User: How can a nanobody grip a helical surface where greasy leucine, methionine and tyrosine side chains lie among charged lysine, arginine and glutamate? The target is the melibiose operon regulatory protein from Bacillota, possibly just one domain.

Target: MSVGHCGRLFMQVLQTTPYEYLINYRIKKSLELLGKEKTTISQIALEVGFNDVSHFIQSFKKRMSITPKQYQKQLFSHQNNIQDI

Starting nanobody: QVQLVESGGALVQPGGSLRLSCAASGFTLSDSIARWYRQAPGKEREWVAGMILISGFTSYEDSVKGRFTISRDDARNTVYLQMNSLKPEDTAVYYCNVIDPYNYWGQGTQVTVSS

Model: It has to cover nonpolar surface while leaving polar groups with partners or water. All structures and binding effects here are model predictions, and experiments might show otherwise. Numbering is sequential along each chain, not an antibody scheme. Each trial starts from the best design so far, the template, and is compared with it.

User: The first change is D31N in CDR1, where the Asp31 backbone hydrogen-bonds to target Lys28. Is this variant worse at binding?

Model: No, it is predicted to be equivalent, so the template stays. Asn31 only grazes Lys28, suggesting that neither that bond nor the charge contributes much.

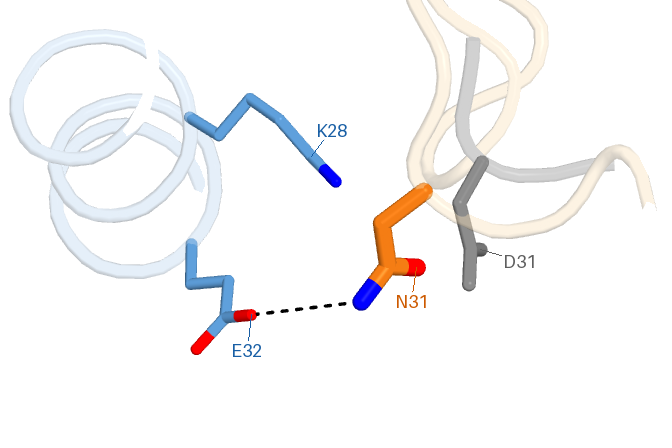
D31N beside target Lys28 and Glu32, with the old side chain gray, the new one orange and target residues blue. Here and below, any dashes link polar atoms that lie close in one sampled model; some don't hold up in repeat predictions, and the text doesn't count them.

User: In CDR2, Ile52 rests against target Leu31, Met64 and Tyr71, and Ser55 hydrogen-bonds to that tyrosine. In CDR3, Ile99 meets target Asn24 and Arg63. Do I52K, S55A and I99L together reduce affinity?

Model: Yes, predicted affinity falls sharply, and no reliable binding arrangement emerges. Putting lysine against a nonpolar patch may be costly, but the three effects cannot be separated.

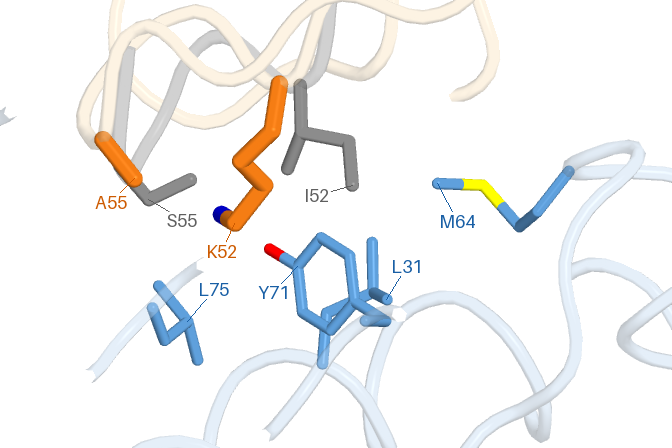
I52K and S55A near target Leu31, Met64, Tyr71 and Leu75.

User: Target Lys28 bonds to the binder's Asp31 backbone and forms a salt bridge with Asp100 in CDR3. Neighboring Pro101 lies against target Tyr21, Asn24 and Tyr25, its backbone bonding to Asn24. Do D31E, D100E and P101F improve recognition?

Model: No, modelled recognition worsens, and the binder's placement becomes uncertain. All three side chains grow, so crowding is plausible, with no single culprit identified.

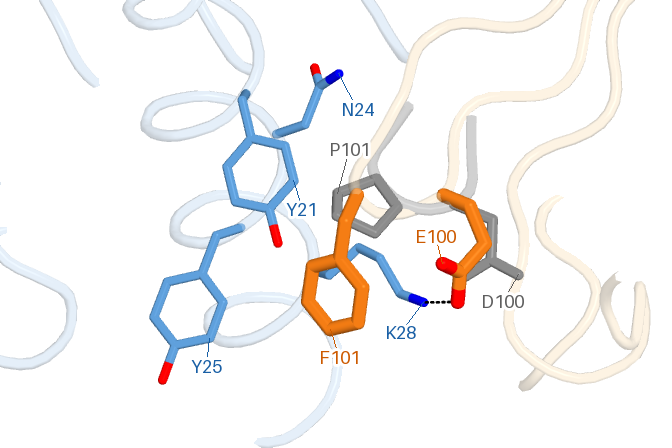
P101F and D100E near target Tyr21, Asn24, Tyr25 and Lys28.

User: In CDR1, Asp31 bonds to target Lys28, Ile33 touches target Leu31 and Met64, and Arg35 leans on target Arg63 and bonds to its backbone. Is combining D31P, I33R and R35K harmful or helpful?

Model: Very harmful, the prediction suggests, with no dependable structure to inspect. Proline could distort the loop, arginine could bury a charge, or the shorter lysine could miss the backbone bond.

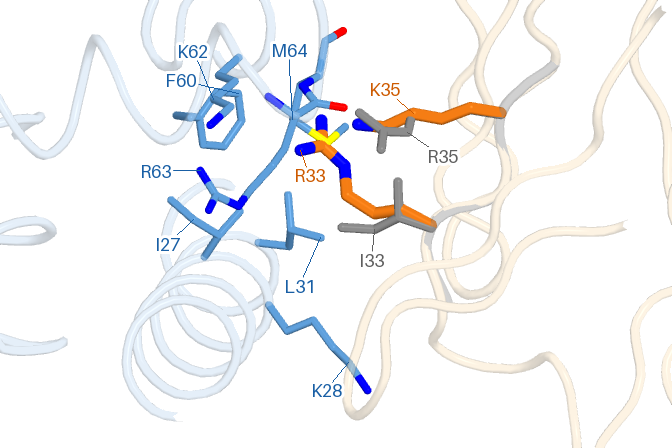
I33R and R35K laid onto the earlier design's pose, near target Leu31, Lys62, Arg63 and Met64.

User: Ser59 in CDR2 just brushes target Met64. Is my colleague right that S59G binds more poorly?

Model: Yes, binding is predicted to weaken. Gly59 makes no lasting contact, and binder Tyr102 loses touch with target Thr16. Glycine's flexibility may unsettle the fit beyond its own position.

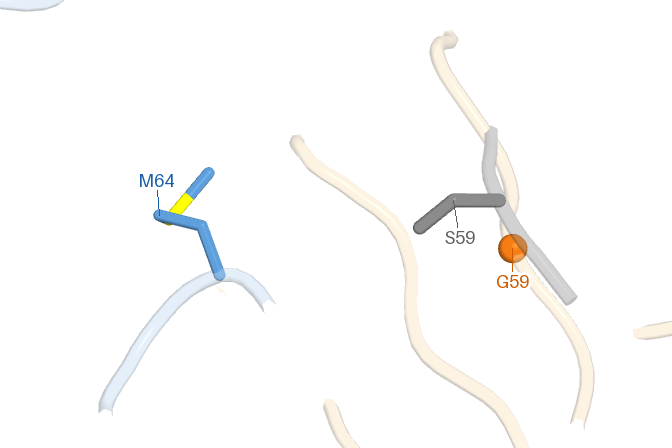
S59G beside target Met64.

User: Tyr102 in CDR3 sits against target Thr16 and Tyr21. Is the Y102N variant a worse binder?

Model: No, it is computed to be about equal, and is not adopted. Asn102 still meets Tyr21, so the ring and its Thr16 contact appear dispensable.

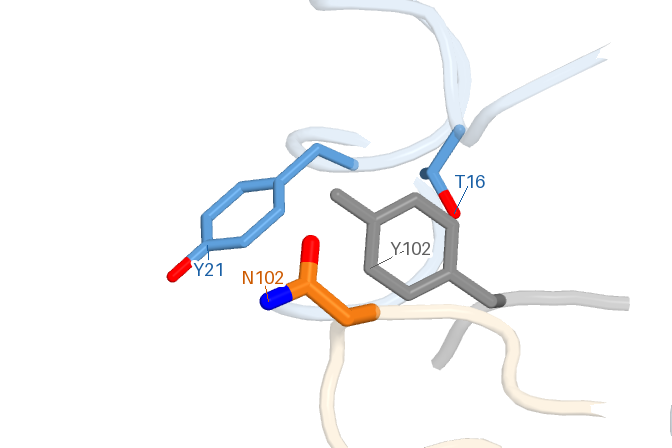
Y102N beside target Thr16 and Tyr21.

User: Does I99P, replacing the isoleucine that meets target Asn24 and Arg63, reduce affinity?

Model: Yes, expected affinity drops greatly. The complex is too uncertain for contacts to explain why, but proline removes a backbone hydrogen-bond donor and may misshape CDR3.

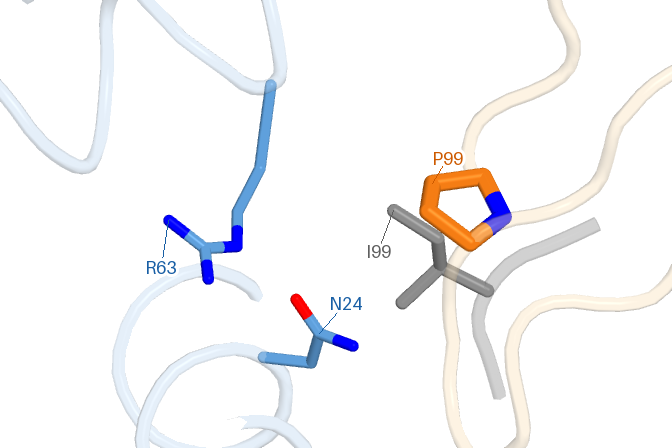
I99P near target Asn24 and Arg63.

User: Ser55 hydrogen-bonds to target Tyr71. Does S55E confer improved recognition?

Model: No, predicted recognition is far worse, with no trustworthy placement. A long, charged side chain may fit poorly where a small hydroxyl meets the tyrosine.

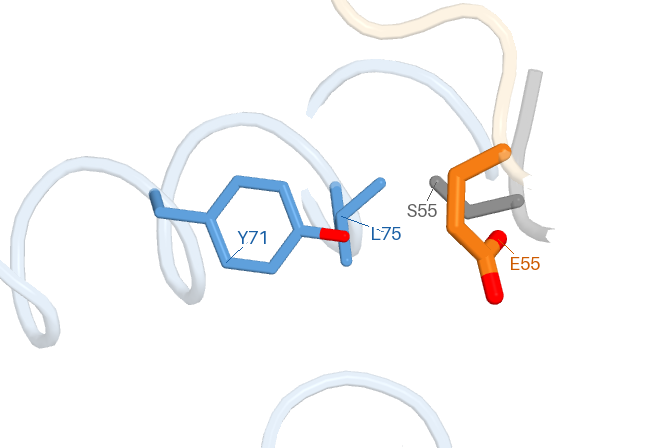
S55E near target Tyr71 and Leu75.

User: Ile33 touches target Leu31 and Met64. Is I33V harmful or helpful?

Model: Helpful, according to the prediction, and this becomes the template. Val33 keeps Met64 but gives up Leu31, and the binder shifts. Being one carbon smaller may let the surrounding interface settle better.

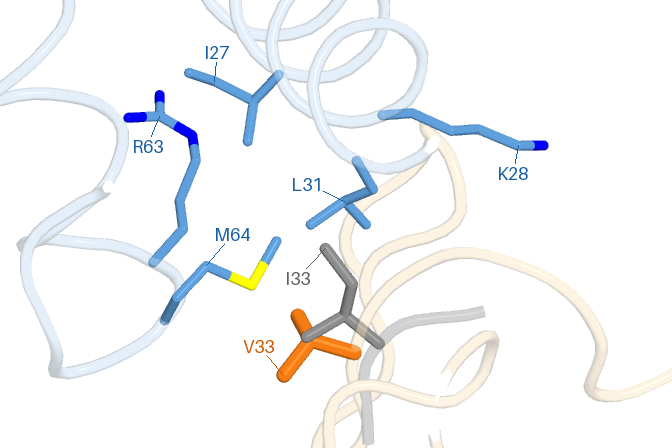
I33V among target Ile27, Lys28, Leu31, Arg63 and Met64.

User: Now Asp31 grazes target Lys28 and Leu31, Val33 touches target Met64, and Asn103 in CDR3 has a backbone hydrogen bond with target Thr16. My colleague expects D31E, V33I and N103D together to weaken binding. Is that so?

Model: Yes, the prediction agrees. Glu31 only brushes Lys28, Ile33 regains Leu31, and Asp103 keeps the backbone bond. Undoing I33V may contribute, given the previous trial, though the acidic replacements could matter too.

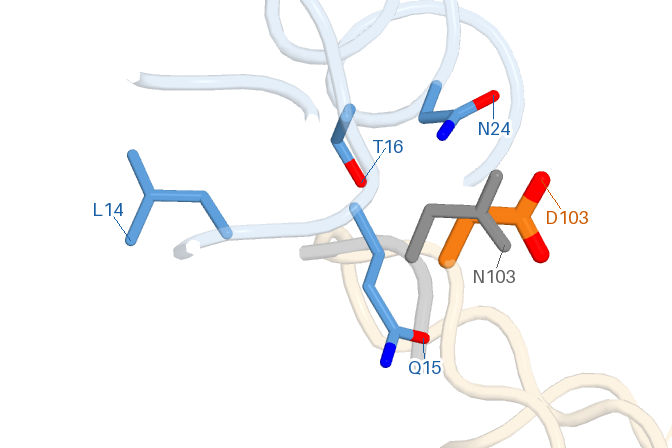
N103D near target Leu14, Gln15, Thr16 and Asn24.

User: Ser55 touches and bonds to target Tyr71, Pro101 nestles against target Tyr21, Asn24 and Tyr25, and Asn103 bonds to target Thr16. Is a variant with S55W, P101W and N103I worse at binding?

Model: Yes, it is predicted to be much worse, and no convincing complex forms. Two tryptophans may overfill spaces occupied by small residues, but no change is isolated.

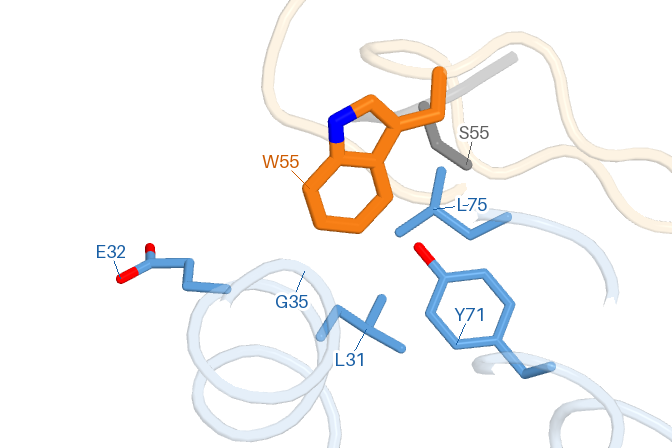
S55W near target Leu31, Glu32, Gly35, Tyr71 and Leu75.

User: Ser59 now lightly contacts target Met64 and Ser65. Does S59T reduce affinity?

Model: No, predicted affinity increases, and Thr59 joins Val33 in the template. It brushes the same residues plus target Ile66. Its extra methyl may add nonpolar contact or steady the backbone, either of which fits glycine's poorer showing.

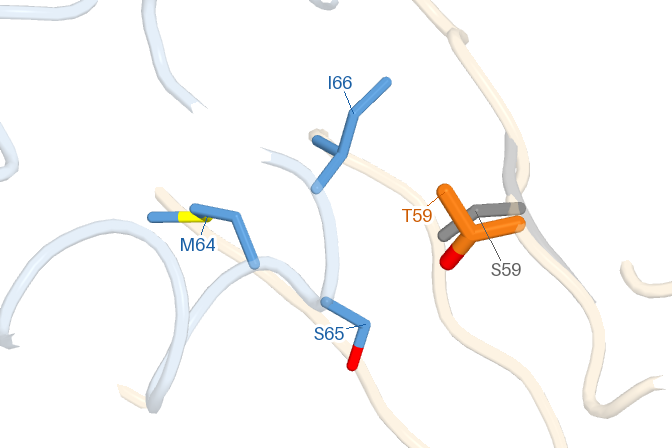
S59T beside target Met64, Ser65 and Ile66.

User: In this template, Asp31 lies against target Lys28 and forms a salt bridge with it. Does D31A improve recognition?

Model: No, modelled recognition is essentially unaffected, and the template stays. Ala31 still touches Lys28 without the bridge, again suggesting that this charge adds little.

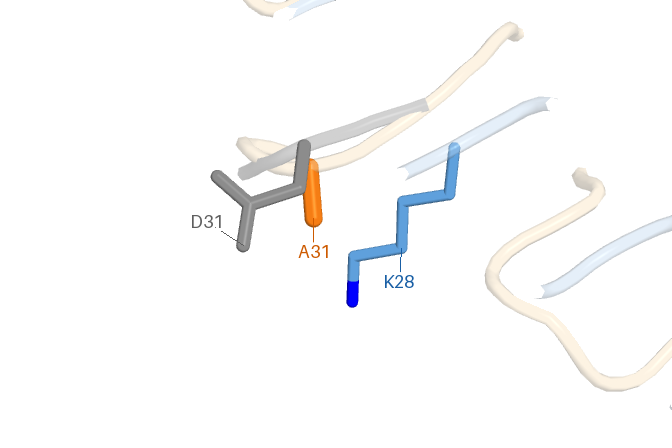
D31A beside target Lys28.

User: Asp100 also forms a salt bridge with target Lys28. Is D100T harmful or helpful?

Model: Strongly harmful, by the prediction. Thr100 scarcely reaches Lys28 and cannot balance its charge. In this template, that bridge seems to matter much more than the one from Asp31.

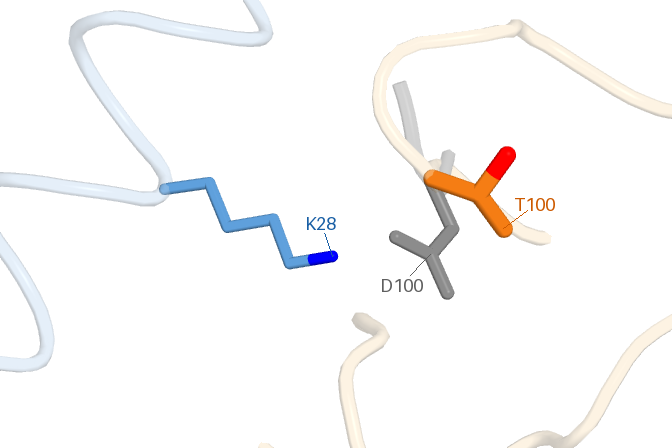
D100T beside target Lys28.

User: Val33 touches target Met64, Phe57 in CDR2 covers target Ile66, Tyr71 and Gln74, and Pro101 meets target Tyr21, Asn24 and Tyr25. Is it true, as my colleague thinks, that V33M, F57R and P101V together weaken binding?

Model: Yes, predicted binding is far weaker, and the binder finds no clear position. Methionine may crowd the interface, arginine puts charge on a largely nonpolar patch, and valine lacks proline's rigid ring. Any of these could contribute.

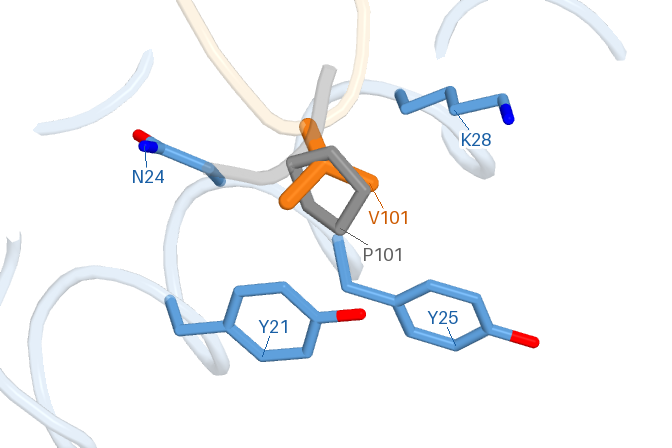
P101V near target Tyr21, Asn24, Tyr25 and Lys28.

User: Asp31 and Asp100 both pair with target Lys28, while Asn103 has its backbone bond with target Thr16. Is a variant combining D31A, D100T and N103Y worse at binding?

Model: No, it is predicted to bind better and becomes the template. Ala31 has no stable contact and Thr100 only grazes Lys28, which now has a backbone hydrogen bond with binder Ser30. Tyr103 keeps its own backbone bond, lies across target Thr16, Glu20 and Asn24, and hydrogen-bonds to the latter two. These contacts may outweigh the lost bridges. Alone, D31A appears neutral and D100T very damaging, but N103Y is never tried by itself, so the gain belongs to the combination.

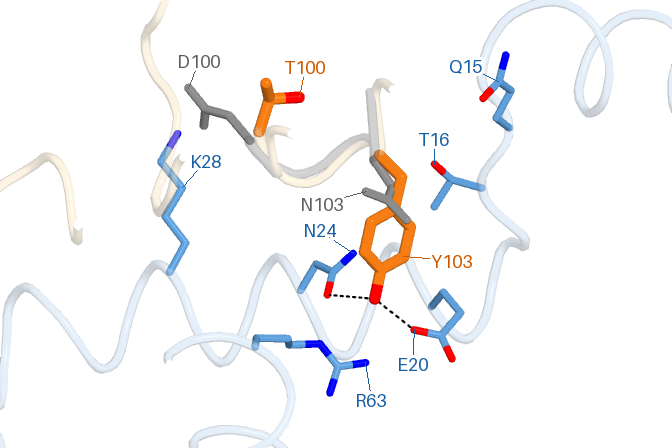
N103Y and D100T near target Thr16, Glu20, Asn24 and Lys28.

User: Which design is best overall?

Model: That latest template, carrying D31A, I33V, S59T, D100T and N103Y. It is predicted to bind far better than the starting nanobody, with a confidently modelled interface.

Final nanobody: QVQLVESGGALVQPGGSLRLSCAASGFTLSASVARWYRQAPGKEREWVAGMILISGFTTYEDSVKGRFTISRDDARNTVYLQMNSLKPEDTAVYYCNVITPYYYWGQGTQVTVSS

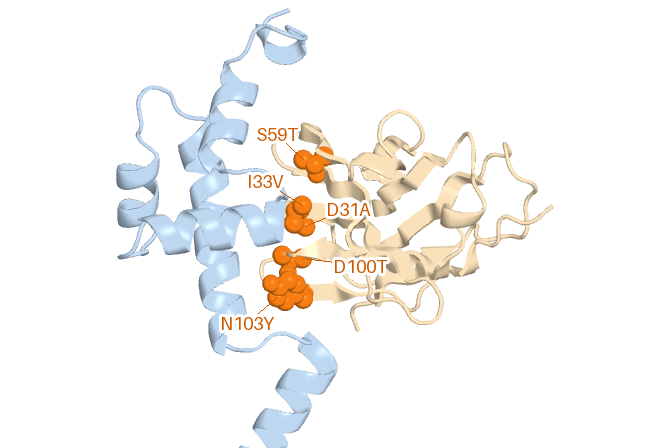
The final complex, with the target pale blue, the binder pale orange and the side chains that differ from the start as orange spheres.

User: What does this target want from a binder?

Model: The predictions favor nonpolar cover for target Leu31, Met64, Ile66 and Tyr71, supplied by a compact Val33, Ile52 and the Phe57 ring. Beside them, a small hydroxyl at binder position 55 bonds to target Tyr71, and threonine at 59 reaches target Ile66. In CDR3, they favor Ile99 and Pro101 against the helix bearing target Asn24 and, together with Ala31 and Thr100, a tyrosine at 103 that offers both a ring and hydrogen bonds. Binder positions 31 and 102 seem more forgiving.

They disfavor glutamate at 55, glycine at 59, proline at 99, and losing the Asp100 salt bridge without compensating contacts. Positive charge at 33, 52 or 57 and large rings at 55 or 101 also look risky, though that evidence comes only from combined changes.